The target is centromere protein M: MSVLRPLDKLPGLNTATVLLVGSEDALLQQLADSMLKEDCASELRVHLAKALPLPSNVNRPRIDLIVFVINLHSKYSLQHVEESLHHVDASFFLGRVCFLGTGAGQEHHCILHRNTVLKLAHTYRSPLFFCDLEVEDFRATMAQRLVRMLLICAGHVRGVSALNLLSLLRTSETPPPEEL

The starting binder is: MTKKEMYKYRDKLKEALKKIKDKRDRDTVKIYIMLVEDYATKTFKAKSEKEQKEAEKNFLKYLKIAFETAN

The two are predicted to dock like this:
């Protein structure tokens, strides 16, 4: 069974690894580049996948955080994420998964897609952010937040755990936590 | 605690961050500033008194830890 499980490999001493999953290759690469620019003590590693399960011949690292990137203007983007979620072990949903909806600032029909993505995040008990990743400043701010969440999930921050972070960010109906 | 007071303490943390030399401690304080900001937002957007009190409690918790780390 190719179910992705957290903590299934020995941790690198100073390494924090995020997996970005989504069908928008260019946006994923831009987000990854922004995350890798962050000045921090940890060695950041970013892996990209269009969908899960990962190819069986891929030598994969330990993964501390999964970010599902959903283009709010593409039903295929949502469908691929929904299918990918079946390949993630339930223990990831204890604070090691988040959803990121992009494209929300441009379209009138985004309300329907927002509600669908909100429902998905509620079902999987995981945080949801909305961010127009095509805008460099918004992308940089989101990347900064994601790196900080990643460091928590990797255990590099004393006094706070992935579960603590989840209890902060998860709600059944709250507005998007895009404010800084 | 008021919104103005919460952001005043958050700003004091940002000033303390500038003096931290250890890179791991800087990461920790940056992250606690993020948490403090999130709990402040949650406090003022809370829909019940229980939710408000819990968010405020966590704001103070992480504020205290952040100042202790900065010292």

All structures and binding outcomes here are computed predictions, not experimental measurements.

## Variant 1: Tyr62 to Met

Mutating binder Tyr62 to Met is predicted to improve binding. From helix 3, the tyrosine only grazes target Gly159, Val160 and Asn164, and the methionine just brushes Val160. Meanwhile, binder Tyr32 gains packing against Val160, so removing the ring may let helix 2 settle more closely. Met62 joins the baseline.

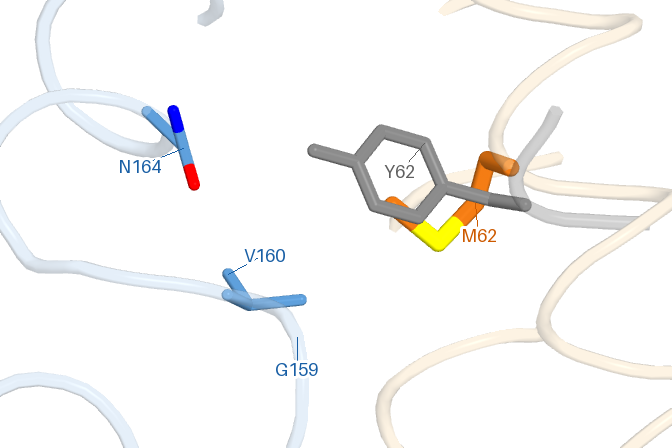
Tyr62 to Met, with the old side chain in gray, the new one in orange, and target Gly159, Val160 and Asn164 in blue. Each close-up shows one of several predicted models, with close polar atoms joined by dashes; the text follows the consensus of the predictions, so the two can differ.

## Variant 2: Lys23 to Ile

Lys23 to Ile, in the binder's helix 2, is predicted to be harmless but brings no gain. The lysine lies along a target loop, forming a salt bridge with Asp39 and a hydrogen bond to the Cys40 backbone. Isoleucine gives up both but still rests against Cys40 and Ala41, suggesting that those polar links are dispensable. The baseline keeps Lys23.

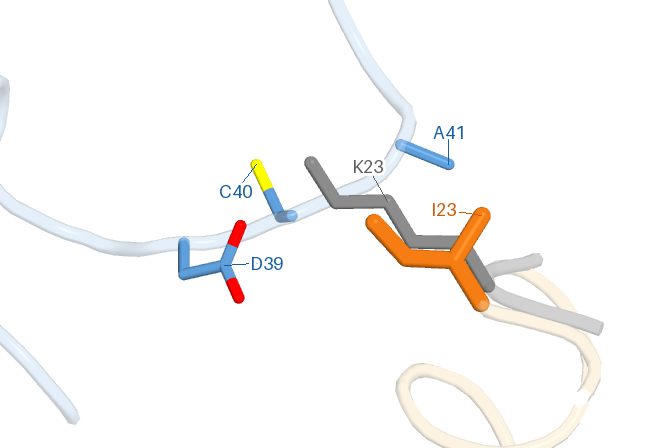
Lys23 to Ile beside target Asp39, Cys40 and Ala41.

## Variant 3: Ile31 to Met

Predicted affinity falls sharply with Ile31 to Met. This helix 2 isoleucine nestles among target Arg148, Leu151, Ile152 and Val157. Methionine keeps all but Leu151, while farther along the helix, binder Asp38 and Lys42 lose contacts with target Leu168 and Ser167, respectively. The longer side chain may disturb how the helix sits, and the mutation is dropped.

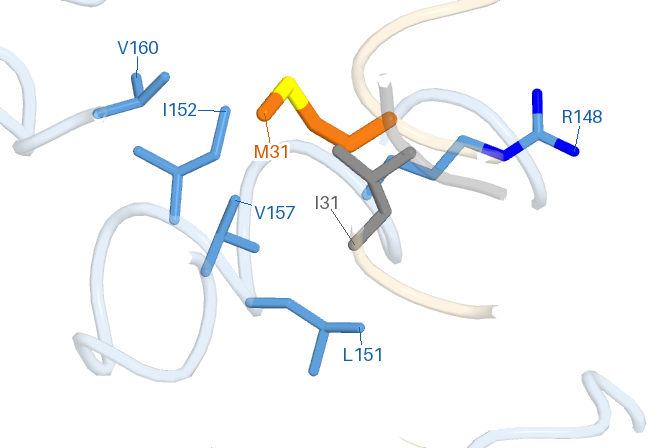
Ile31 to Met among target Arg148, Leu151, Ile152 and Val157.

## Variant 4: Arg24 to Gln

Arg24 to Gln is predicted to be very harmful. The arginine, on helix 2, hydrogen bonds to target Asn14 and Ser42 and leans on Ala41, whereas glutamine merely skims His156. Neighboring binder Lys23 also loses part of its hold on the target loop. A long, positive side chain may help anchor this end of the helix, and Arg24 stays.

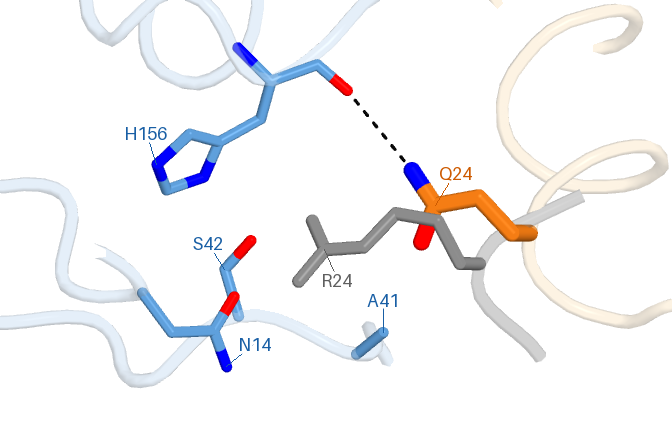
Arg24 to Gln with target Asn14, Ala41, Ser42 and His156.

## Variant 5: Ile31 to Leu

Changing Ile31 to Leu is predicted to destabilize the complex severely. Leucine retains target Arg148 and Ile152 but loses Leu151 and Val157. The binder shifts, and its Leu35 comes away from target Val160. Since leucine and isoleucine are isomers, shape is the likely cause: isoleucine branches at the beta carbon, next to the backbone, and leucine one carbon farther out. The baseline is unchanged.

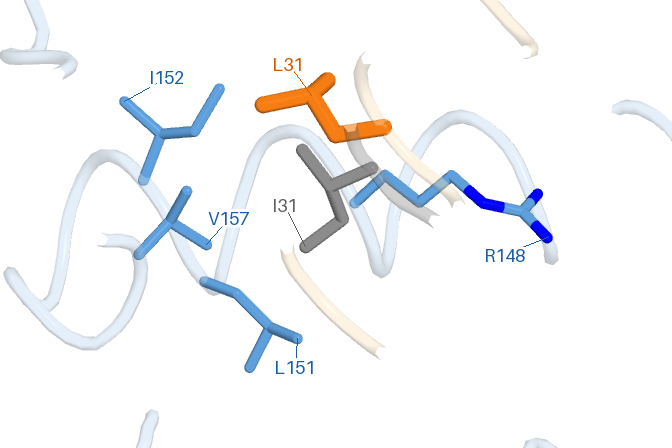
Ile31 to Leu among target Arg148, Leu151, Ile152 and Val157.

## Variant 6: Asp38 to Ser

Asp38 to Ser is predicted to impair binding greatly. On helix 2, the aspartate forms a salt bridge with target Arg145 and touches Leu168. Serine still reaches Leu168 but has no charge to offer, and binder Met34 loses its packing on Arg145 too. The salt bridge may therefore also hold the arginine in place for its other partner. Asp38 is retained.

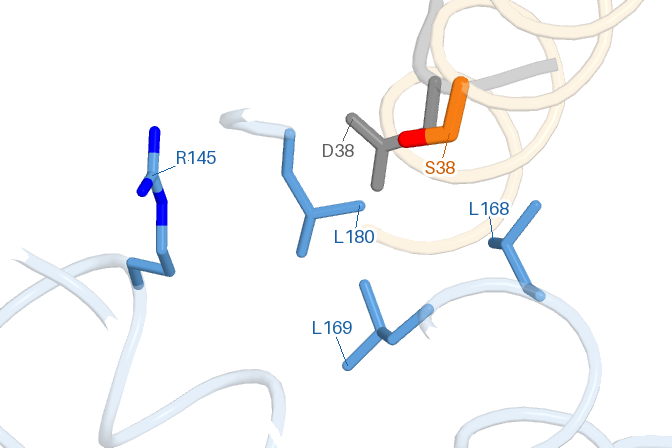
Asp38 to Ser near target Arg145, Leu168 and Leu169.

## Variant 7: Ile31 to Thr

Predicted affinity rises with Ile31 to Thr. Threonine sits against target Arg148, Ile152 and Val157, and binder Asp27 gains a salt bridge and a backbone hydrogen bond to Arg148. The Leu151 contact goes, just as with methionine and leucine, so that loss alone cannot explain their results. Threonine plausibly suits the site because it keeps the beta branch while leaving more room for Arg148. Thr31 is carried forward.

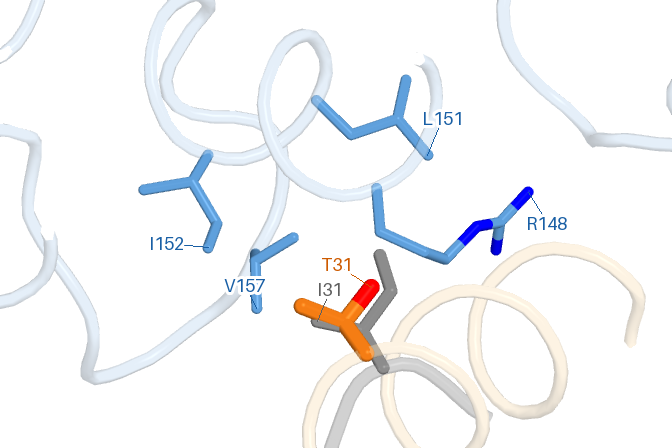
Ile31 to Thr among target Arg148, Leu151, Ile152 and Val157.

## Variant 8: Asp27 to Ser

Asp27 to Ser, one helical turn from binder Thr31, is predicted to stabilize the complex. Serine trades the salt bridge with target Arg148 for a hydrogen bond, keeping the backbone bond to that arginine and the packing on Cys40, but losing Ala41 and Leu151. Thr31 now hydrogen bonds to Arg148 as well.

This network of small hydroxyl side chains seems to outweigh an electrostatic cost: binder Lys30 loses its salt bridge with target Glu38 and ends up near the likewise positive Arg148. Ser27 enters the baseline.

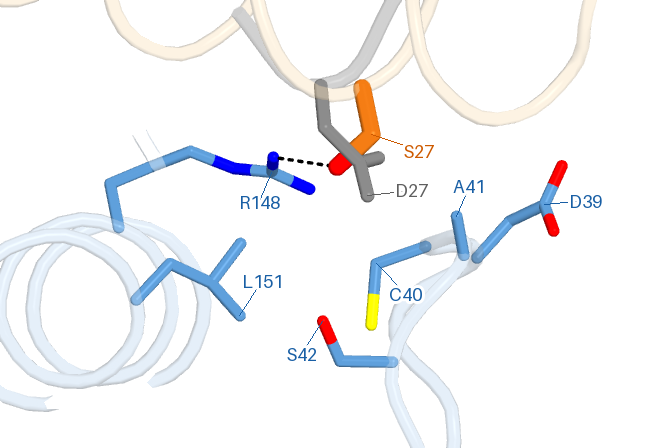
Asp27 to Ser with target Cys40, Ala41, Arg148 and Leu151.

## Variant 9: Leu35 to Tyr

Leu35 to Tyr is predicted to be strongly harmful. The helix 2 leucine meets a hydrophobic patch formed by target Ile152 and Val160. Tyrosine extends this to Leu165 and Leu168 and hydrogen bonds to the Leu165 backbone. However, binder Lys42 loses its bond to target Ser167, and binder Met62 leaves Val160. The ring may wedge the surrounding surfaces apart, and it is not adopted.

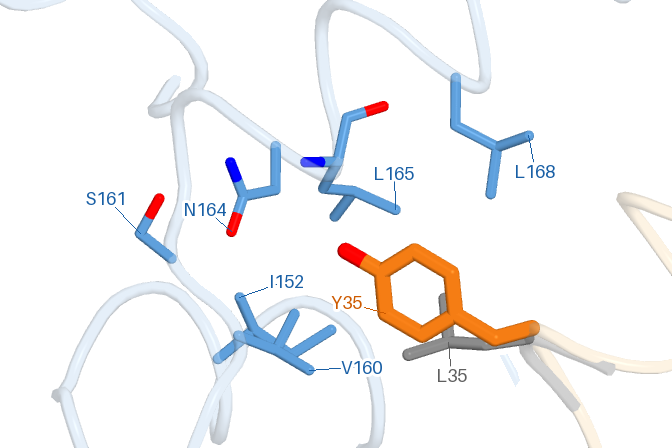
Leu35 to Tyr with target Ile152, Val160, Leu165 and Leu168.

## Variant 10: Arg24 to Lys

Predicted affinity holds about level with Arg24 to Lys. In the current baseline, the arginine simply rests on target Ala41, and lysine does the same. Alongside the glutamine result, this suggests that length and positive charge matter more than arginine's particular hydrogen bonds. The baseline keeps Arg24.

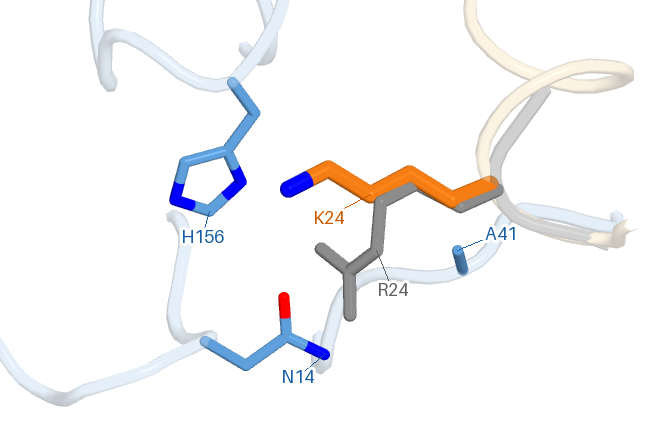
Arg24 to Lys near target Asn14, Ala41 and His156.

## Variant 11: Leu35 to Ile

Leu35 to Ile is predicted to be harmless. Isoleucine maintains contact with target Val160 and gives up Ile152. An aliphatic side chain of the same size appears sufficient here, but with nothing gained, Leu35 stays.

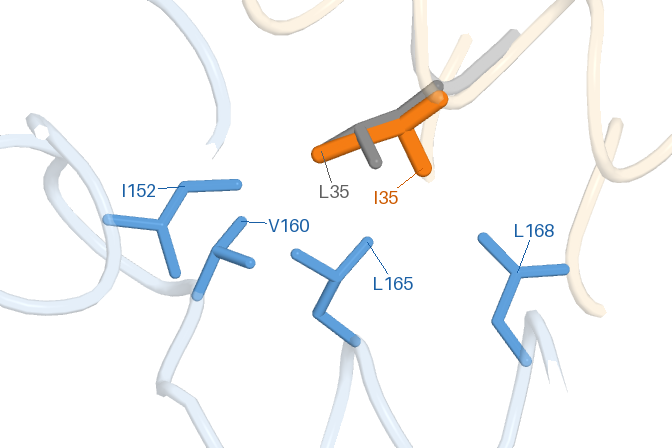
Leu35 to Ile with target Ile152, Val160, Leu165 and Leu168.

## Variant 12: Thr31 to Lys

Thr31 to Lys is predicted to impair binding severely. The variant cannot be placed reliably on the target, so its contacts are unknown. A reasonable inference is that a long, positive side chain fits poorly where threonine tucks against target Ile152 and Val157, and is repelled by Arg148. Thr31 remains.

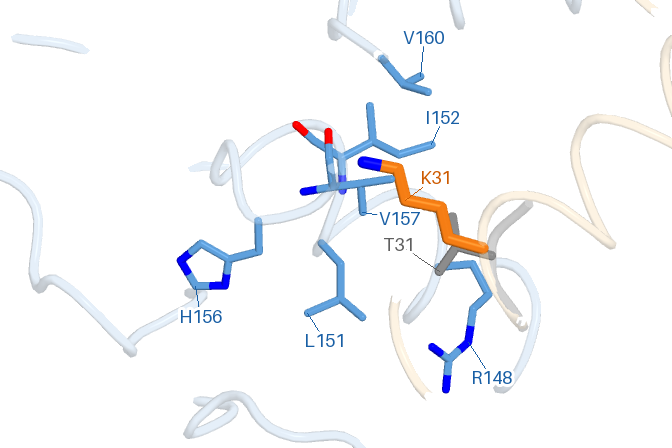
Thr31 to Lys, laid onto the baseline's pose, with target Arg148, Ile152 and Val157.

## Variant 13: Lys23 to Phe

With Lys23 to Phe, predicted affinity falls steeply. Phenylalanine keeps target Ala41 but loses the Asp39 salt bridge, and binder Tyr32 slips off target Val160. Isoleucine sheds the same bridge without penalty on an earlier baseline, so the bulky ring is the likelier problem, though the contacts do not settle this. The mutation is discarded.

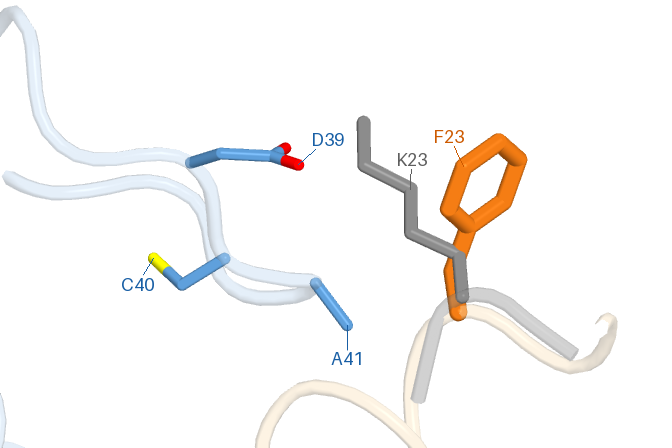
Lys23 to Phe beside target Asp39, Cys40 and Ala41.

## Variant 14: Leu35 to Phe

Leu35 to Phe is predicted to destabilize the complex. Like tyrosine, phenylalanine adds target Leu165 and Leu168 to the leucine's contacts while binder Met62 loses target Val160. The penalty is milder without the hydroxyl, but both results point to a site too tight for a ring. The baseline keeps Leu35.

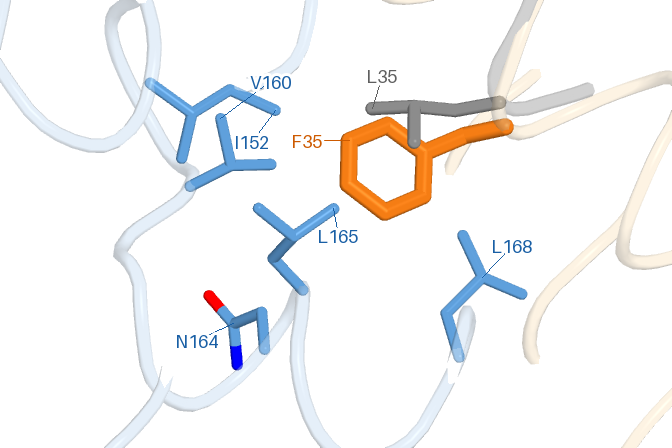
Leu35 to Phe with target Ile152, Val160, Leu165 and Leu168.

## Variant 15: Asp38 to Trp

Asp38 to Trp is predicted to be harmful. Tryptophan spreads across target Arg145, Met149, Leu165, Leu168, Leu169 and Pro177, but cannot form the salt bridge. The extra packing may explain why it costs less than serine, yet it apparently cannot replace the charge pair. Asp38 stays.

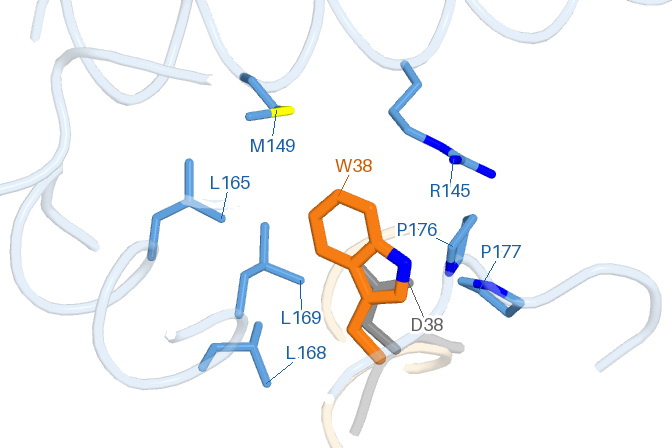
Asp38 to Trp with target Arg145, Met149, Leu165, Leu168, Leu169 and Pro177.

## Variant 16: Tyr39 to Glu

Tyr39 to Glu leaves predicted affinity about the same. The helix 2 tyrosine lies against target Leu168, which glutamate hardly reaches. Binder Asn58 and Met62 pick up Leu168 instead, perhaps offsetting this and other contacts lost along helix 2. The baseline does not change.

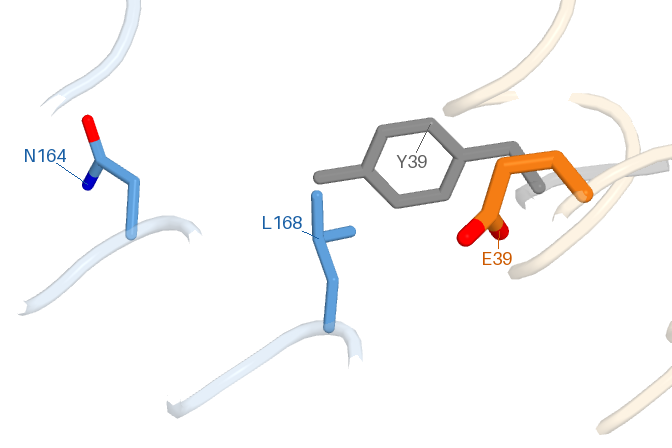
Tyr39 to Glu near target Asn164 and Leu168.

## Variant 17: Asp25 to Tyr

Asp25 to Tyr is predicted to destabilize the complex greatly. The helix 2 aspartate only brushes target Arg158, and tyrosine finds no consistent partner. Even so, the binder shifts: its Lys23 and Arg24 leave target Ala41, and its Thr31 loses the hydrogen bond to target Arg148. Lost attraction to Arg158 could contribute, but the direct contacts do not explain so large an effect. Asp25 is kept.

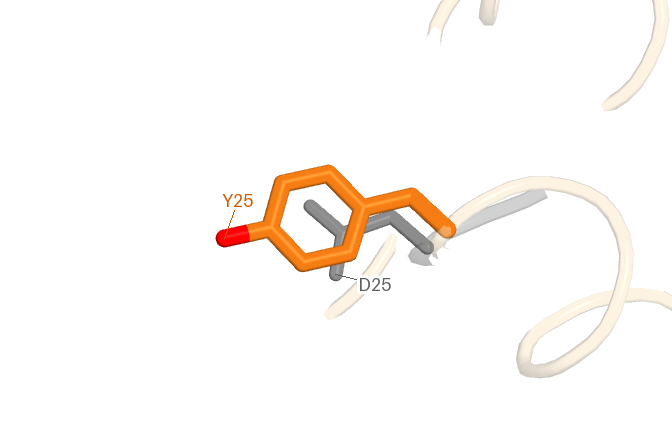
Asp25 to Tyr, with the baseline binder laid onto the new pose and no target residue close enough to draw.

## The resulting design

The best design combines Tyr62 to Met, Ile31 to Thr and Asp27 to Ser. It is predicted to bind far better than the starting binder, with a confidently modelled interface.

Its sequence is: MTKKEMYKYRDKLKEALKKIKDKRDRSTVKTYIMLVEDYATKTFKAKSEKEQKEAEKNFLKMLKIAFETAN

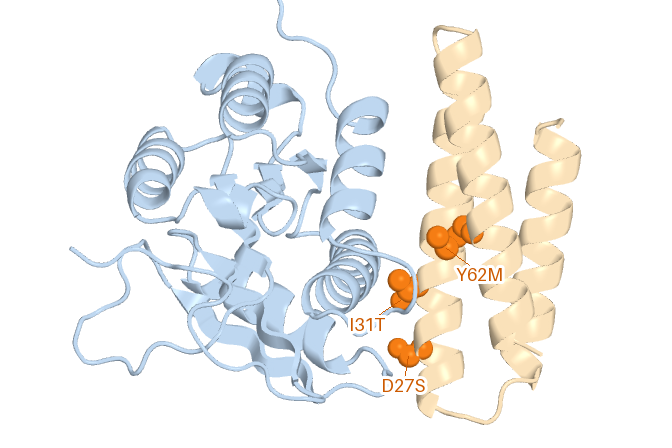
The final complex, with the target in pale blue, the binder in pale orange and the mutated side chains as orange spheres.

The predictions favor an interface carried by binder helix 2. At its center, they prefer small hydroxyl side chains at 27 and 31 to engage target Arg148, with a beta branch at 31. They also favor a mid-sized aliphatic residue at 35 against target Val160, an acid at 38 opposite target Arg145, and a long, positive residue at 24. Binder Tyr32, Met34 and Lys42 add contacts but are untested, and methionine is preferred to tyrosine at 62.

Binder position 23 tolerates isoleucine and 39 tolerates glutamate. The predictions argue against leucine, methionine or lysine at 31, aromatic rings at 23, 25, 35 or 38, and removing the charge at 24 or 38.